# Nanobody contacts on a ribonuclease P protein

The site on the ribonuclease P protein component from a Clostridiales bacterium posed a mixed chemical problem. Its small nonpolar patches lay among charged side chains and loop backbone, so a nanobody had to cover greasy surface while satisfying the polar groups beside it. All structures and binding effects described here were predicted by computer, not measured at the bench.

Target sequence: MQKQYRLTGSRSFDYLYKRGAVYKNHILVLYVAKSKFSLPKVGFSVGKKVGGSVQRNRTKRRLREAFRRELEHIAVGYNYVIVARSGSAERSYDEMREAMISLLKQAGKYALSSEE

Starting nanobody: QVQLVESGGGVVQPGRSLRLSCAASGSLSNYYVIGWYRQAPGKQRELVASIQVKTGMTNYADSVKGRFTISRDNSKNTMYLQMNSLKPEDTAVYYCYAIDRSVGFYDDPEDYAYWGQGTQVTVSS

This is the structural model for those sequences.
């Protein structure tokens, strides 16, 4: 994930947790809040309930890659935090990506390419 | 080099409408995000409206939502800002901008945004 799209700092995560709209499925939780900046920022939280450090780093890397691949479909002008739930380490990459897309759609922050 | 040229600014009474245009020298399909910023005297530049080129999704500042509409015509490489129900606080220089699709993964996008020269909008009361 290129650094211009990374949400950094614990205070930025705390803002999303406190003020953001929340959407959940059994794999992920999504927090969304409006931003004054054009480009989106995203942070990933993968806690100890997901597994050991190797599993957590792998899960975080998969979530980052899924967001990056979908970036042009994801609404700009918002910041996002994506939290992995305990069962997420057992999911395939495609299941994780689809779970992310599902939450972004529920939030109204995902669209398919428009026709030209 | 990409050029963006704004037009359509002017002086109008409150409650009236204006339509701004931004003509691009290149194809709009080459961009990630296109849109409008504005800057009032003594204030920082603020985002007004944007379009994500691939999806057509739009985003609006809260202060203009419901009154302003951003649109584009890809055959003319032109984007538009329809400004209805104008208020004195909408007085500003309006700038169109574009962010290149190739920039977003490895470089600071602020270094690669293209800007127009600006067009003045004045809402006198």

Residues are numbered sequentially along each chain, without an antibody numbering scheme. Every mutation was in the binder, and each trial was compared with the parent, the best design up to that point.

## CDR3 and the target's N-terminus

Trial 1 made Y106E in CDR3, where the tyrosine only grazed target Q2 and Q4. The design ranked level with the parent and was not kept. The glutamate found no lasting partner, although binder P109 gained contact with target Y5. This side chain probably contributed little.

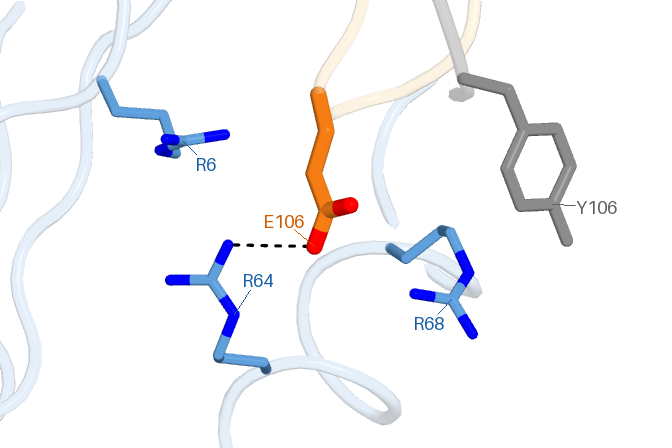
Y106E near target R6, R64 and R68, with the old binder overlaid on the new pose (old side chain gray, new orange, target residues blue). Only one of the repeated predictions is pictured each time, with dashes for its possible hydrogen bonds; the text goes by what most predictions agree on, which may be fewer bonds.

Trial 2 combined T55L, F105W and D107A. In CDR2, T55 had rested against target H73 and A111. In CDR3, F105 had packed against target Q2, R68 and L71, and the backbones of F105 and D107 had hydrogen-bonded to target Q2 and Q4, respectively. The variant ranked far lower, and no reliable pose emerged. Enlarging two contact residues may have crowded the interface, but no single mutation could be blamed.

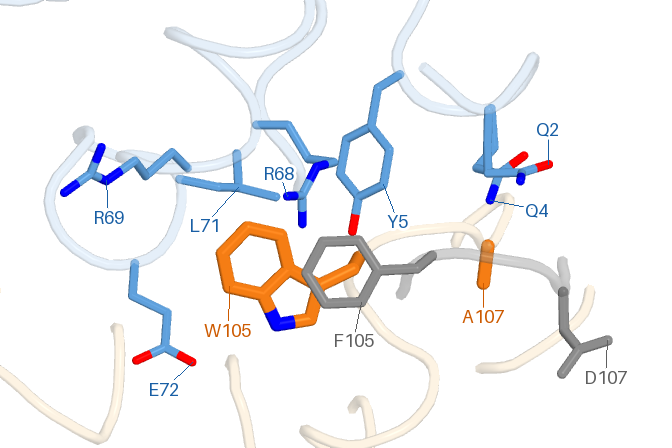
F105W and D107A with target Q2, Q4, Y5, R68, R69, L71 and E72.

## CDR1 and CDR2 along the target's middle and tail

In trial 3, Y32L replaced a CDR1 ring that lay across target L39, E72 and V76. It ranked lower, and its placement on the target became uncertain. Leucine probably lacked the reach to span those residues.

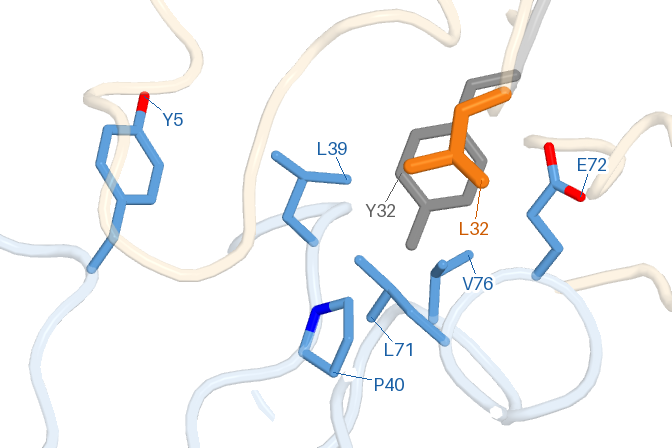
Y32L with target Y5, L39, P40, L71, E72 and V76.

Trial 4 introduced T55V, Y106F and E110G. T55 had touched target H73 and A111, while in CDR3, Y106 had scarcely met the target and E110 had no steady contact. Together they ranked higher and formed the new parent.

V55 kept both contacts and added target L112, whereas F106 and G110 stayed clear of the target. Binder Y37 and Y97 also settled against target S38. Exchanging threonine's hydroxyl for a methyl plausibly suited the nonpolar A111 and L112, though the credit could not be divided among the mutations.

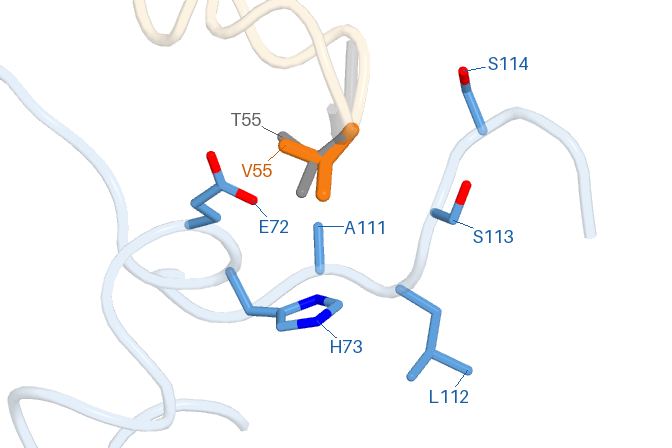
T55V with target E72, H73 and A111 through S114.

Trial 5, V55Y, put an aromatic ring where valine met target H73, A111 and L112. The result was a lower rank. Tyrosine reached target E72 and hydrogen-bonded to H73 but lost L112, and binder Q52 slipped off target A75. The ring seemed too large to sit as valine had.

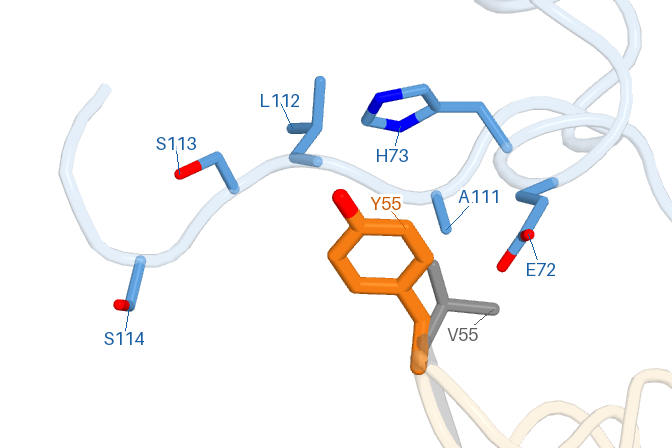
V55Y with target E72, H73 and A111 through S114.

Trial 6 joined Y32L with N59W and Y112E. In this parent, Y32 covered target L39, L71, E72 and V76. N59 in CDR2 brushed target K34 and V76 through Y78, and Y112 in CDR3 had no stable contact. The rank hardly moved, so the parent stayed.

L32 retained only target E72, and binder E112 remained unengaged. W59 packed against target K34, G77 and Y78 and hydrogen-bonded to the G77 backbone. Those gains may have offset the lost tyrosine, but N59W was never tested alone.

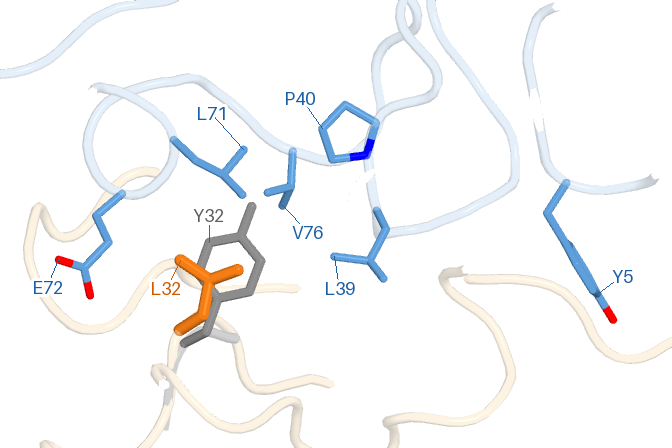
Y32L with target Y5, L39, P40, L71, E72 and V76.

## CDR3 and CDR2 around target L71 to V76

Trial 7 made Y97F, R101P and G104L in CDR3. Y97 had packed against and hydrogen-bonded to target S38, R101 had formed a salt bridge with target E72, and G104 had only skimmed target Q2. This combination ranked below the parent.

F97 kept the packing without the hydrogen bond, P101 had no steady contact, and L104 reached target L71 and E72. Losing the polar contacts, or stiffening the loop with proline, may have outweighed the added packing.

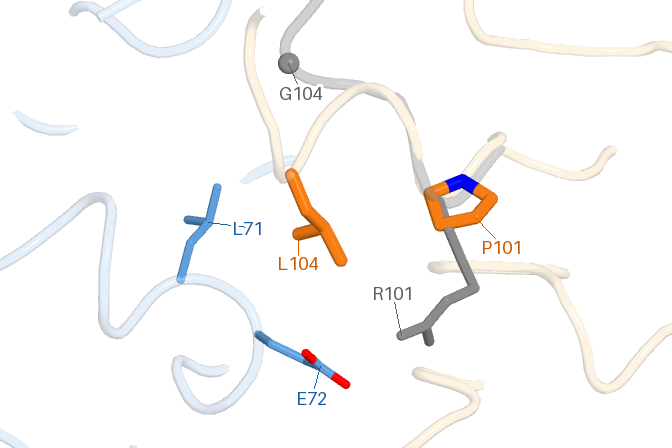
G104L and R101P beside target L71 and E72, with the old binder overlaid on the new pose.

Trial 8 tested Q52W in CDR2. The glutamine had hydrogen-bonded to the backbone of target I74 and V76 while lying against A75 and V76. Tryptophan ranked far lower and gave no dependable pose. A bulky indole probably could not reproduce the amide's close fit to the target backbone.

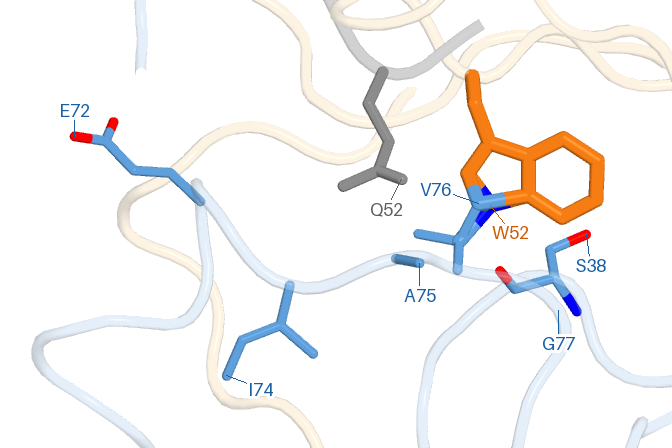
Q52W with target S38, E72 and I74 through G77.

Trial 9 made G104R at the glycine that lightly touched target Q2. The ranking was essentially unchanged, and the mutation was dropped. R104 packed against target L71 and made a backbone hydrogen bond to Q2, but formed no salt bridge with nearby E72. The cost of confining a flexible, charged side chain may have cancelled the gains.

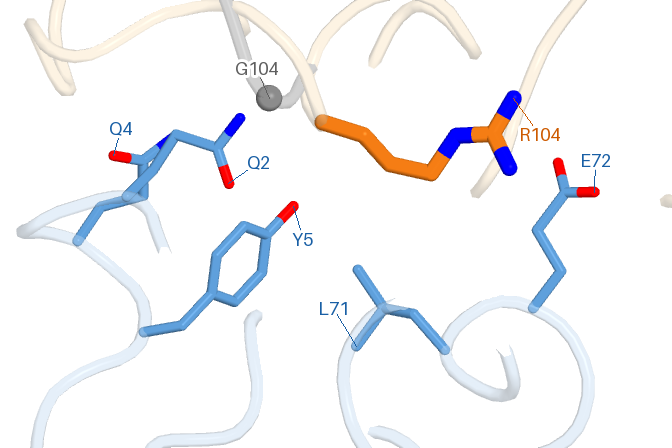
G104R with target Q2, Q4, Y5, L71 and E72.

In trial 10, G104L alone replaced the same glycine beside target Q2. It ranked far higher and became the parent. L104 made the same backbone hydrogen bond as arginine and packed against both target L71 and E72. A compact hydrophobic group likely covered this patch without the cost of burying a charge. The result also suggested that trial 7 had been held back by Y97F, R101P or both.

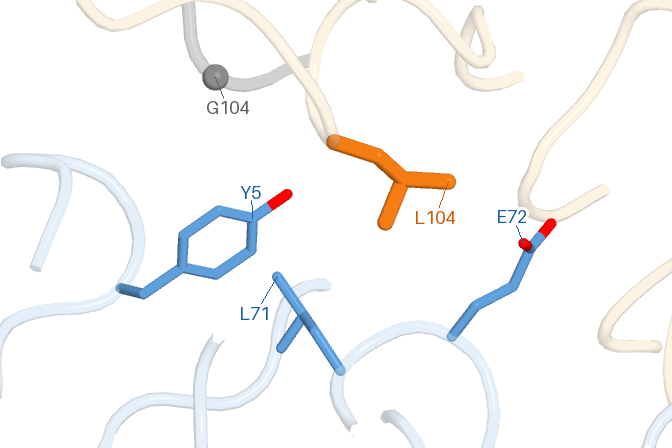
G104L with target Y5, L71 and E72, with the old binder overlaid on the new pose.

## The target's S38–L39 loop

Trial 11 made I99F at a CDR3 residue that packed against target L39. The design ranked higher and was carried forward. F99 had the same partner, and the framework's Y37 and L47 regained packing on target S38 that had lapsed in trial 10, while a few other contacts disappeared. The broader ring may have covered L39 better, though the contacts alone did not explain the gain.

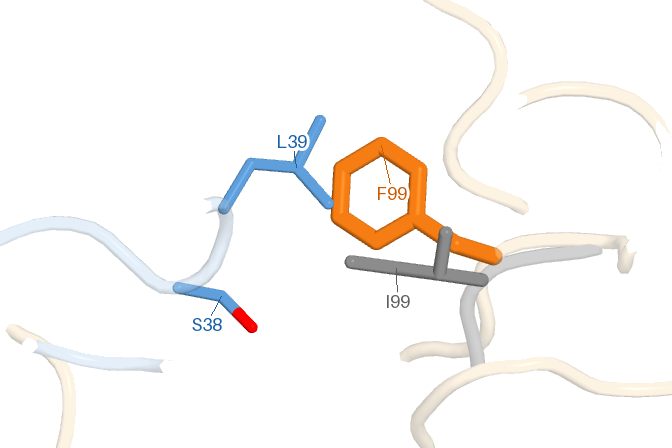
I99F with target S38 and L39.

Trial 12, Y97R, removed the tyrosine that packed against and hydrogen-bonded to target S38. It ranked about even with the parent, which was retained. Arginine made only glancing contact with S38, while binder Y37 moved its hydrogen bond from that residue's backbone to its side chain. Y97's bond thus appeared replaceable, pointing tentatively to R101P as the liability in trial 7.

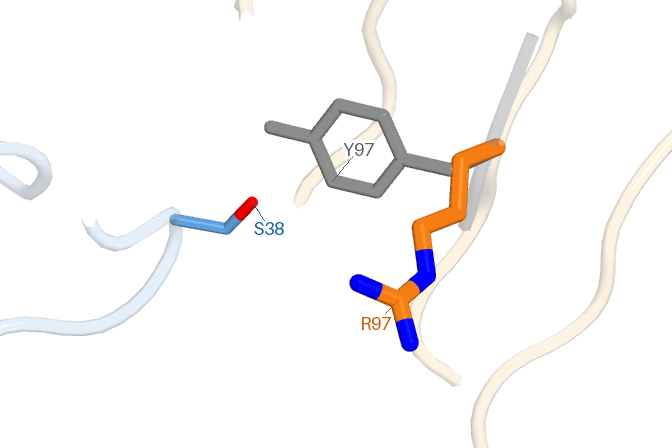
Y97R beside target S38.

## Backbone pairing and the CDR2 surface

Trial 13 made V103N in CDR3, where the valine's backbone hydrogen-bonded to target Q4 and Y5. The design fell far lower in rank. N103 only brushed Q4, and the backbone bond from binder F106 to target Q4 vanished too. Branched valine favors an extended backbone and may have held the loop in a shape that asparagine did not support.

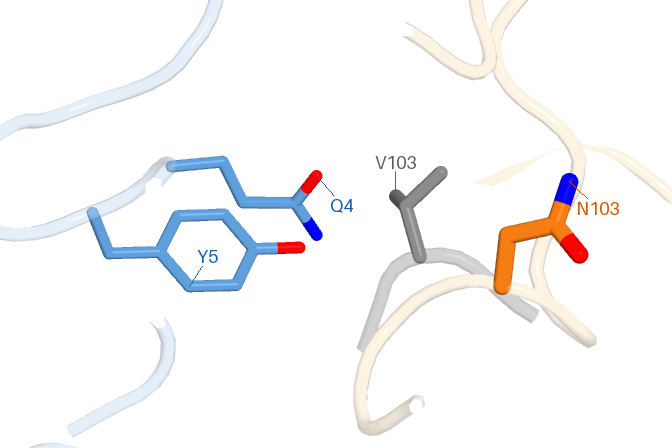
V103N with target Q4 and Y5.

Trial 14, V55M, lengthened the side chain facing target H73, A111 and L112. Methionine ranked lower. It kept those contacts and added target E72 and S113, but neighboring binder K54 lost its salt bridge to E72 and its backbone pairing with target S114. As with tyrosine, extra bulk here seemed to disturb adjacent contacts.

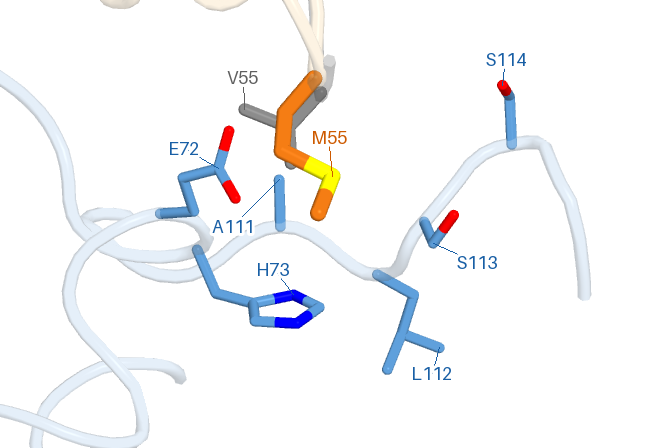
V55M with target E72, H73 and A111 through S114.

Trial 15 repeated Q52W on the updated parent, whose glutamine still bonded to the backbone of target I74 and V76 and packed against A75 and V76. Again it ranked far lower. This time a pose emerged, with W52 against target H73 through V76 and A111, but both hydrogen bonds were gone. Binder Y32 and K54 also lost packing on target E72. Broader contact apparently could not replace the amide's bonds.

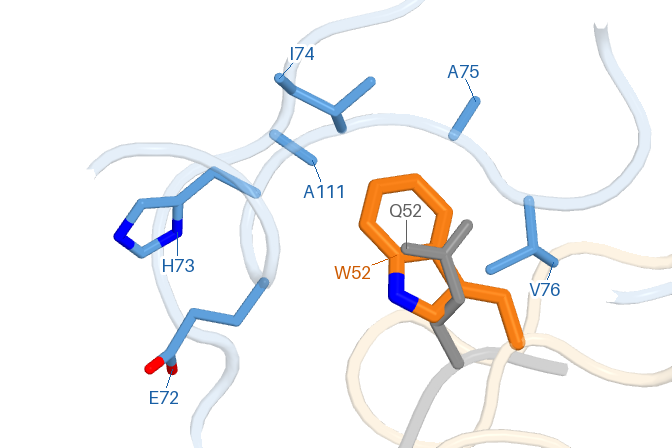
Q52W with target E72 through V76 and A111.

## The interface as a whole

The best design came from trial 11 and carried T55V, I99F, G104L, Y106F and E110G. It ranked far higher than the starting nanobody and had a confidently predicted interface.

Final nanobody: QVQLVESGGGVVQPGRSLRLSCAASGSLSNYYVIGWYRQAPGKQRELVASIQVKVGMTNYADSVKGRFTISRDNSKNTMYLQMNSLKPEDTAVYYCYAFDRSVLFFDDPGDYAYWGQGTQVTVSS

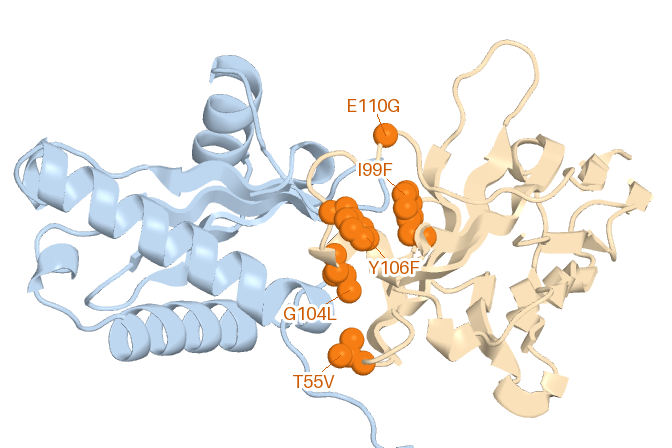
The final complex, with the target pale blue, the binder pale orange and side chains that differ from the start as orange spheres.

The predictions favored well-fitted nonpolar groups at the binder's main packing positions: leucine at 104 against target L71 and E72, phenylalanine at 99 on target L39, and a compact valine at 55 against target H73, A111 and L112. Tyrosine was preferred at 32, spanning target L39, E72 and V76.

They also favored preserving the polar anchors. Binder Q52 bonded to the backbone of target I74 and V76, and V103 supported backbone contacts with target Q4 and Y5. Binder K54 and R101 paired with target E72, although neither was mutated alone. Position 97 tolerated arginine, and 106 initially tolerated glutamate. The changes to avoid, by these predictions, were tryptophan at 52, asparagine at 103, bulky side chains at 55, leucine at 32 on its own and, less certainly, proline at 101.